Tuning a minibinder against an Acidovorax M15 family metallopeptidase

The starting design was a 66-residue minibinder that laid one strand alongside a strand of its target, an M15 family metallopeptidase from an unclassified Acidovorax.

The target sequence, possibly one domain of the protein: NPAGGPVAAAPAAPACLLTEPAARALQSAQEELRAQGLSLKVLGCDGFPNALPERSDTAPGTAVDLTLVVVRAQRASAAVRGPLAEGEEVDMGTPFGRLGAPAHTDHPALAPDVQHNRRWLRALLQRHGFRNLPQAWWHYTLHRAS

The starting binder: MLADRLRELGYFRLVRDARPGDPEFVERVYEEVVERGRPDLIVVVRSREEREAFERLMREIIRRRR

Structure prediction before any mutation:
């Protein structure tokens, strides 16, 4: 497509496309989260203009951009911190897609609740085979355990 | 709002029985994502050919409707 519009106007497919192993892993993580009063929210993935570029070794359809949403606040409060309202995103400290040092998952100057929430999400997704990109708290790529 | 609606609003929906090379299926995905505002619909693709077929069909739909 000829250049001339904003970067966000790229003619990429409007739907998120995942490989079957990545989709199974994501569904497995979602099932665990629902028991804890939380849900994943997919913010982007391969093939969308908003997906964070991955390094050259990543197979297509294995990366997703994720955050957490509160489904049942009382149950979610055992897992994540901060203001918890049904239907709202868990506080991750910086907006999805804003690159820079504050978006680094382990940024040293995060508020304690934000630090907890980013680490909680990362631990959950790592149990399900995903690895976090250290420079972007929202970005995960399937690195299969088997 | 029911718990089932929160699952849908849980901000992704996984289509496991996808038919990425079927124009009618791709049209329905377009309707869900673009017309109904559900950009979090996830289509499972099982091969490079399926991914490419879906992308090709989707670009054509977008072109026709624009």
């Amino acid at each position: 497509n000829p250049a001339g519009g904003p970067v966000a106007a790229a003619p990429a497919a409007p739907a998120c496309l995942l490989t079957e192993p990545a989709a199974r892993a994501l569904q497995s993580a979602q099932e665990e989260l629902r028991a804890q009063g939380l849900s994943l929210k997919v913010l982007g993935c391969d093939g969308f203009p908003n997906a964070l570029p991955e390094r050259s070794d990543t197979a297509p359809g294995t990366a997703v951009d994720l955050t957490l949403v509160v489904v049942r606040a009382q149950r979610a409060s055992a897992a994540v911190r901060g203001p918890l309202a049904e239907g709202e995103e868990v506080d991750m400290g910086t907006p999805f897609g804003r690159l820079g040092a504050p978006a680094h998952t382990d940024h040293p100057a995060l508020a304690p609740d934000v630090q907890h929430n980013r680490r909680w999400l990362r631990a959950l997704l790592q149990r399900h085979g995903f690895r976090n990109l250290p420079q972007a708290w929202w970005h995960y790529t399937l690195h299969r355990a088997s | 709002m029911l718990a089932d609606r929160l699952r849908e609003l849980g901000y992704f929906r996984l289509v496991r029985d996808a038919r990425p090379g079927d124009p009618e299926f791709v049209e329905r995905v377009y309707e869900e994502v673009v017309e109904r505002g559900r950009p979090d619909l996830i289509v499972v693709v099982r091969s490079r050919e399926e991914r490419e077929a879906f992308e090709r069909l989707m670009r054509e739909i977008i072109r026709r409707r624009r």

Binder L41, V43 and V45 made backbone hydrogen bonds with target C16 and L18. The binder's helices covered target P14, A15 and L17, its F12 and L14 leaned on the target helix around Q27, and its R16 and R46 formed salt bridges with target E20. All structures and binding changes here were computed, not measured. Each variant was built on the best design so far, which I call the template.

With R7A, Y11F, V45L and R51V, engagement with the target likely faded, and the template stayed. The variant could not be placed reliably. Binder V45 and R51 had both rested on target L17, so crowding by leucine or the shorter reach of valine may have contributed.

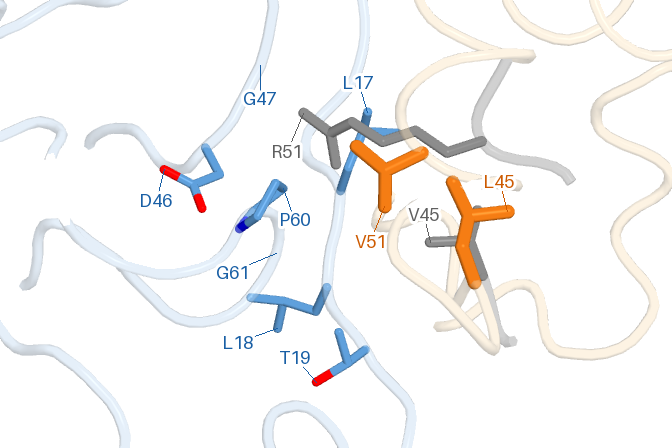
V45L and R51V near target L17, L18 and P60, with old side chains gray, new ones orange and target residues blue. The close-ups each come from a single predicted structure, whose polar contacts are dashed; the text follows the consensus of the predictions, so the two can differ.

Carrying D4E and R46K, the modelled complex appeared about as stable as the template, which was retained. Binder position 4 had no lasting contact either way. K46 only grazed target E20, and R16 lost its bridge too, while binder V44 gained target A23. Those salt bridges therefore seemed dispensable.

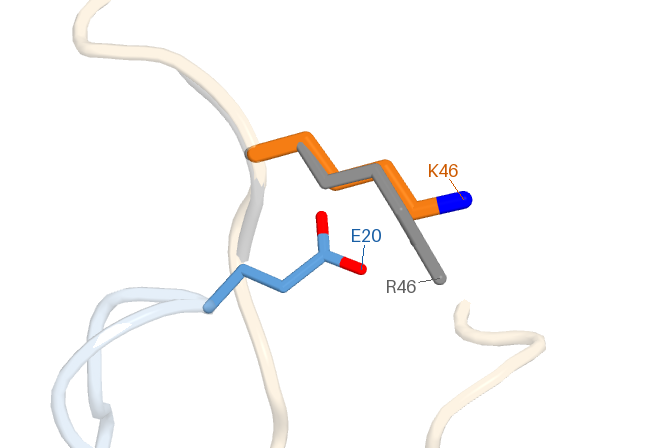
R46K beside target E20.

For L14D and V33E, the predicted call was reduced binding, so neither was kept. Binder L14 had covered target A23 and Q27, but aspartate held neither, and E33 only brushed target P14 and A15, where valine had packed. Binder R16 also lost target E20, and I62 lost target P14. Carboxylates are costly to strip of water, which probably made them poor substitutes at these packing sites.

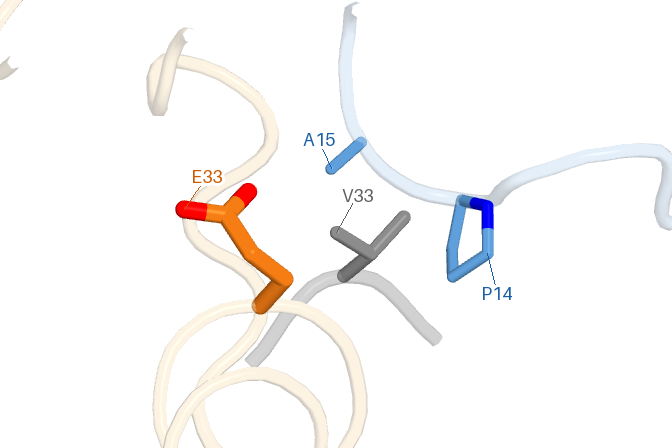
V33E beside target P14 and A15.

Predicted binding under R7N, Y11Q, R46E and F54N was severely impaired, and the variant, lacking a dependable pose, was dropped. It removed the binder rings that had lain on target K41 and V69 (Y11) and on target A15 and L17 (F54). It also put an acid where R46 had paired with target E20. Lost packing and repulsion were both plausible causes.

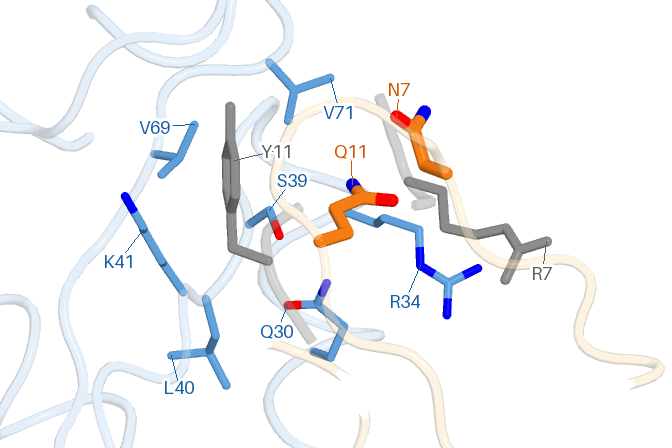
Y11Q and R7N near target Q30, K41 and V69.

L14I and E55L left the binder's predicted hold tighter, and this became the template. I14, on the second strand, kept target A23 and Q27. L55, on the second helix, retained target L17 and added F48, although binder R51 slipped off target L17. Leucine suits that greasy patch better than glutamate, a reasonable explanation, though neither mutation was tested alone.

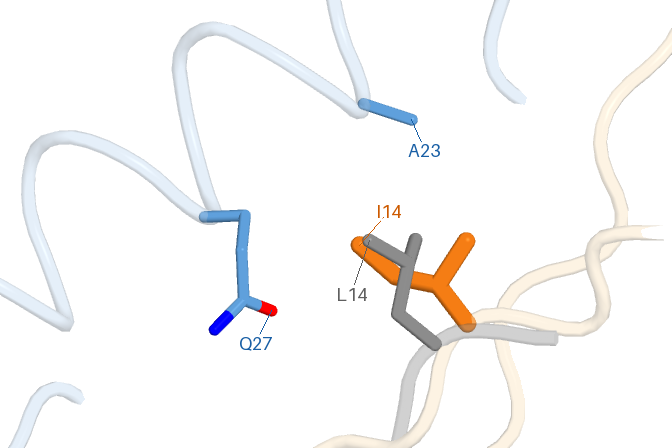
L14I beside target A23 and Q27.

With V43R, V45Q, R46Y and I62G, computed affinity decreased sharply, and the template stood. No trustworthy pose emerged. Both binder valines had paired with the target strand and packed against its L17, so long polar replacements may have undermined that pairing. Glycine also removed a helix side chain that had touched target P14.

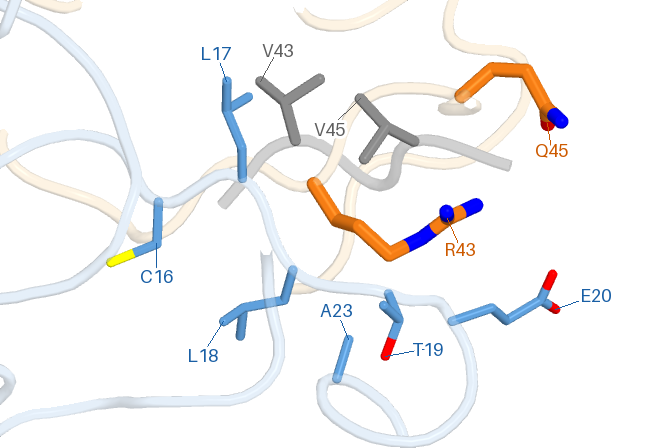
V43R and V45Q along target C16, L17 and L18.

Engagement likely intensified with L9M, F12I, A18P and V33A, and all four entered the template. The binder shifted. Its I12 kept target L26 and Q30 but traded target V42 for L40, its A33 kept only target P14, and its I42 left target C16. Neither M9 nor P18 made a steady contact, so the contacts did not readily explain the gain.

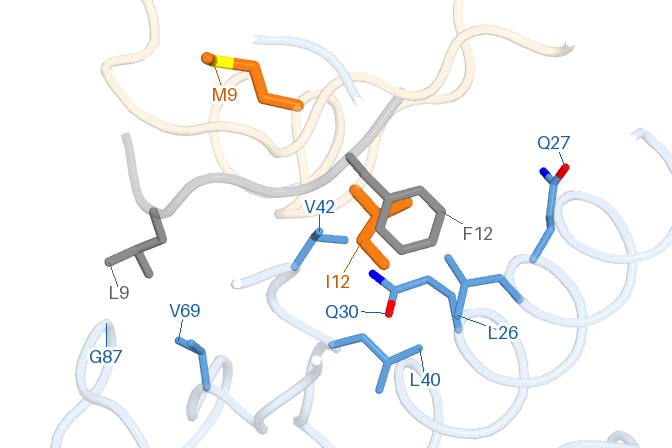
F12I and L9M near target L26, Q30, L40 and V42.

Carrying Y11H and R66M, the predicted complex appeared about as stable as the template, so they were left out. In the binder loop, H11 gave up tyrosine's packing on target S39 and V69 and only skimmed target R34 and S39. Position 66 stayed free. The shifted pose may have compensated, as binder M9, G10 and V34 met target G87, S39 and P14, respectively.

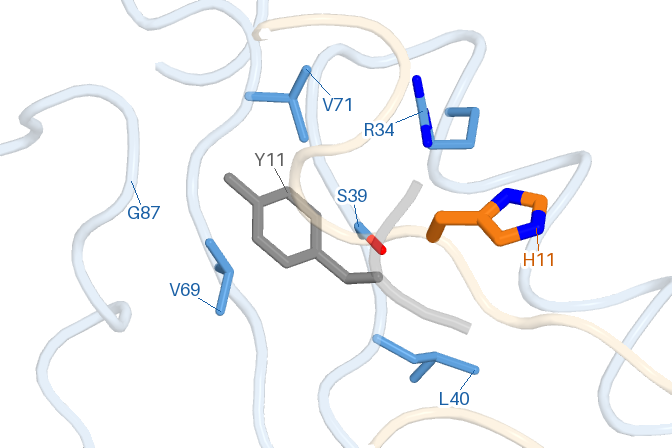
Y11H near target R34, S39 and V69.

The prediction for R38V, P39A, V43F and M58W was weaker binding, and they were set aside. Binder F43 kept the backbone bonds to target C16 and L18, but the pose moved, and W58 sat on target A15 instead of P14. Added bulk or the loss of the loop proline may have outweighed new hydrogen bonds to target Q27 and V42. Binder R16 also approached the like-charged target R24.

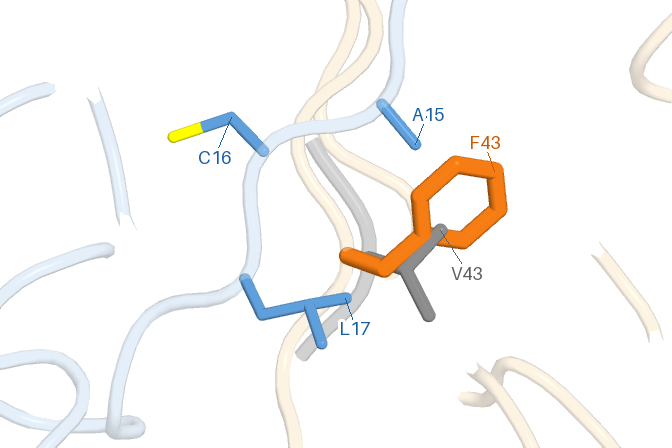
V43F beside target A15, C16 and L17.

Modelled binding under I12V, I62E and R66Q was essentially preserved, and the template was unchanged. Binder V12 lost target L26 but held Q30 and L40, suggesting a smaller branched side chain sufficed. E62 merely grazed target A13 and P14, and Q66 had no steady partner.

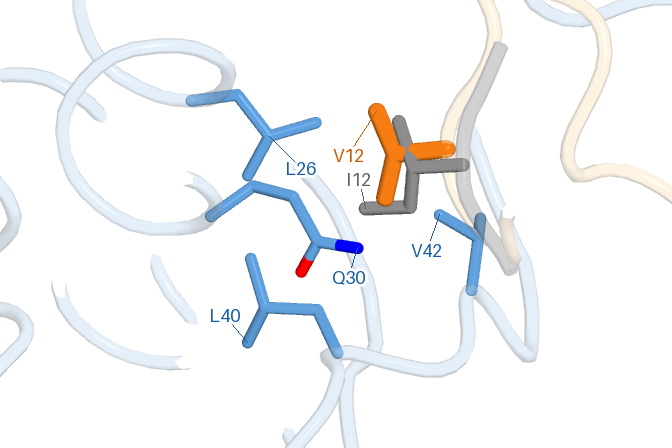
I12V among target L26, Q30, L40 and V42.

I12V, R51A, F54H and I62V left the predicted hold far looser and were discarded. Binder A51 lost arginine's salt bridge to target D46 and its packing on target P60, while H54 offered target L17 a more polar ring. In the shifted pose, binder V12 held only target L40, and Y11 left target V69. Since I12V had just been tolerated, the helix mutations were the likelier culprits.

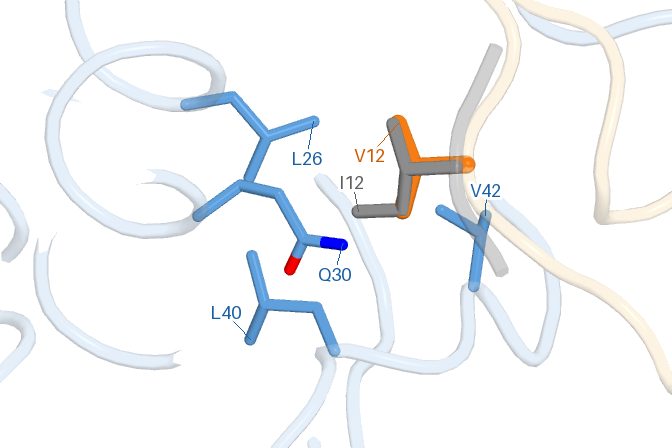
I12V with target L26, Q30, L40 and V42.

With L6I, R13Y and R46K, computed affinity increased, giving a new template. Binder positions 6 and 13 had no steady contact before or after, and position 46 still only brushed target E20. The effect looked indirect: binder M9 now lay against target Q27 and Q30, with a backbone hydrogen bond to the latter, while I14 lost target A23. No single mutation could be credited.

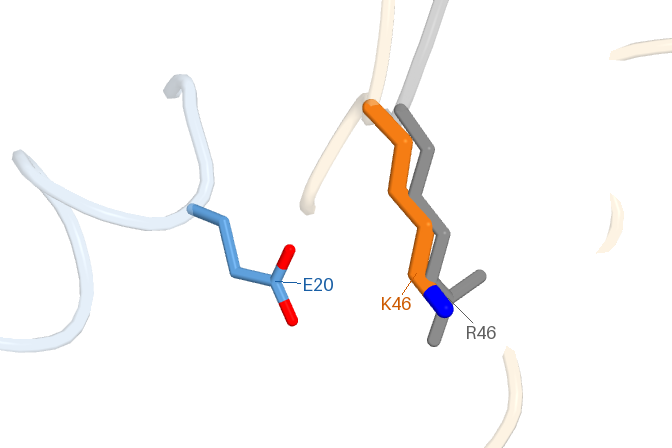
R46K next to target E20.

Engagement likely faded greatly with M9V, G10A, V43N and V44T, which were not adopted. The binder found no convincing placement. Valine lacked M9's reach across target Q27, Q30 and E31, and alanine may have strained the glycine loop. N43 and T44 also made the binder's pairing strand more polar where it had met target L17 and E20.

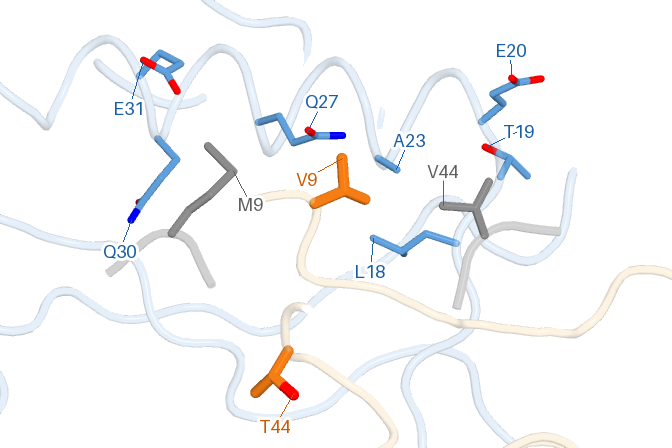
M9V and V44T, with the variant laid onto the template's pose, near target E20, Q27, Q30 and E31.

Carrying M9S, Y11I and V43I, the modelled complex appeared much less stable than the template, which remained. Binder S9 kept the backbone bond to target Q30 but lost methionine's packing. I11 touched target K41 instead of S39 and V69, losing a backbone hydrogen bond. Binder I43 kept valine's contacts, pointing toward the other two mutations.

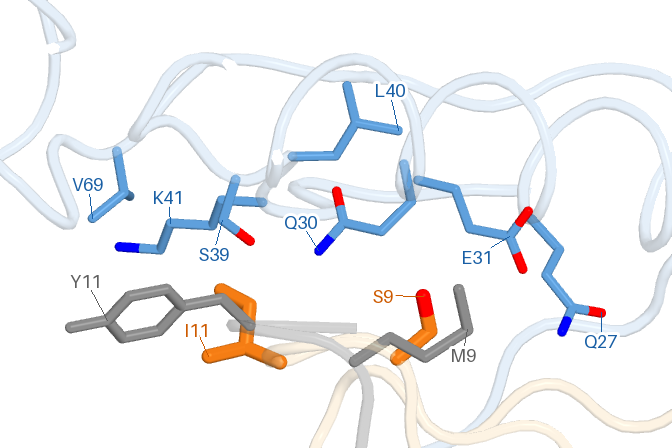
Y11I and M9S near target Q30, S39, K41 and V69.

For M9P, V44I, K46P and I62M, the predicted call was greatly reduced binding, and none was carried forward. There was no reliable pose to inspect. Proline restricts the backbone and lacks an amide hydrogen, so it may have distorted the binder's first strand or the loop near target E20, besides removing M9's packing.

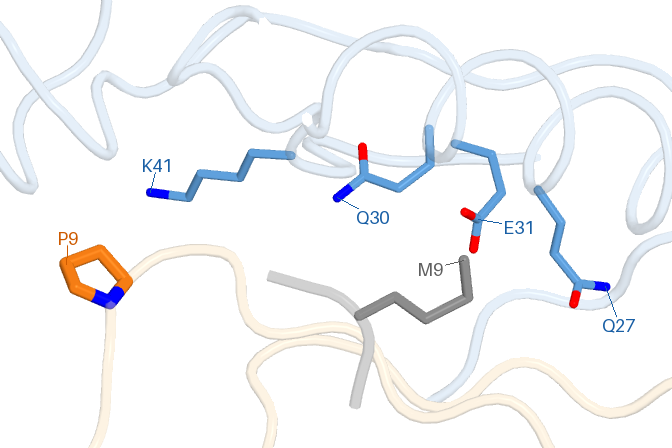
M9P, with the variant laid onto the template's pose, near target Q27, Q30 and E31.

Predicted binding under M9Q, I12F, M58I and R66W was heavily impaired, and the template held. The pose shifted, binder Q9 only grazed target Q30, and Y11 lost its backbone bond to target S39. Binder F12 traded target L40 for L26 and V42, I58 moved from target P14 to F48, and W66 settled on target P11. These new contacts apparently could not cover the losses.

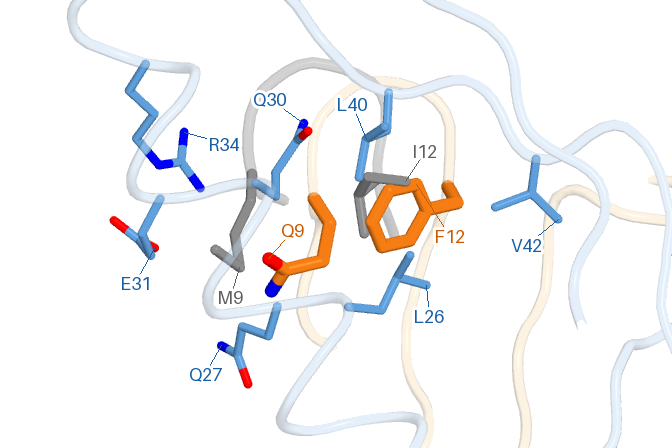
I12F and M9Q near target L26, Q30, L40 and V42.

The best design thus carried L6I, L9M, F12I, R13Y, L14I, A18P, V33A, R46K and E55L. It was predicted to bind far better than the start, with a confidently modelled interface.

Its sequence: MLADRIREMGYIYIVRDPRPGDPEFVERVYEEAVERGRPDLIVVVKSREEREAFLRLMREIIRRRR

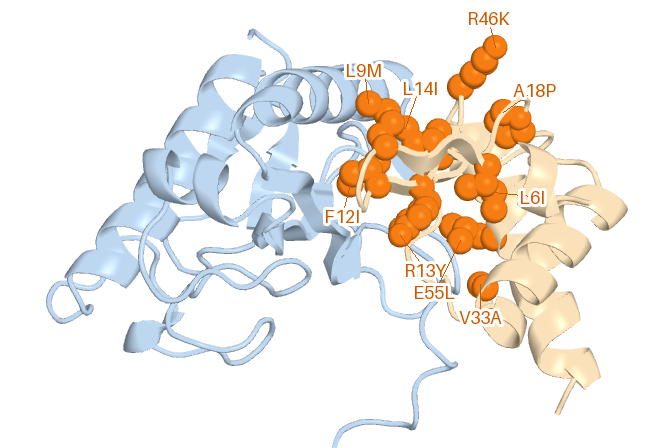
The whole final complex, with the target pale blue, the binder pale orange and side chains that differ from the start as orange spheres.

Overall, the predictions favored a binder whose residues 41 to 45 paired with target C16 and L18, with valines at 43 and 45 against target L17. They favored hydrophobic F54 and L55 over target A15, L17 and F48, modest nonpolar side chains at 33 and 58 on target P14, and R51 reaching target D46 and E54. Along the target helix from Q27 to E31, they preferred methionine at binder position 9 and branched hydrophobics at 12 and 14, with Y11 nearby on target S39 and V69. Salt bridges to target E20 appeared optional. Because mutations came in groups, the warnings are inferences, but the predictions argued against polar residues in the pairing strand or at 54, acids at 14 and 33, shortening R51, and replacing M9 once it was seated.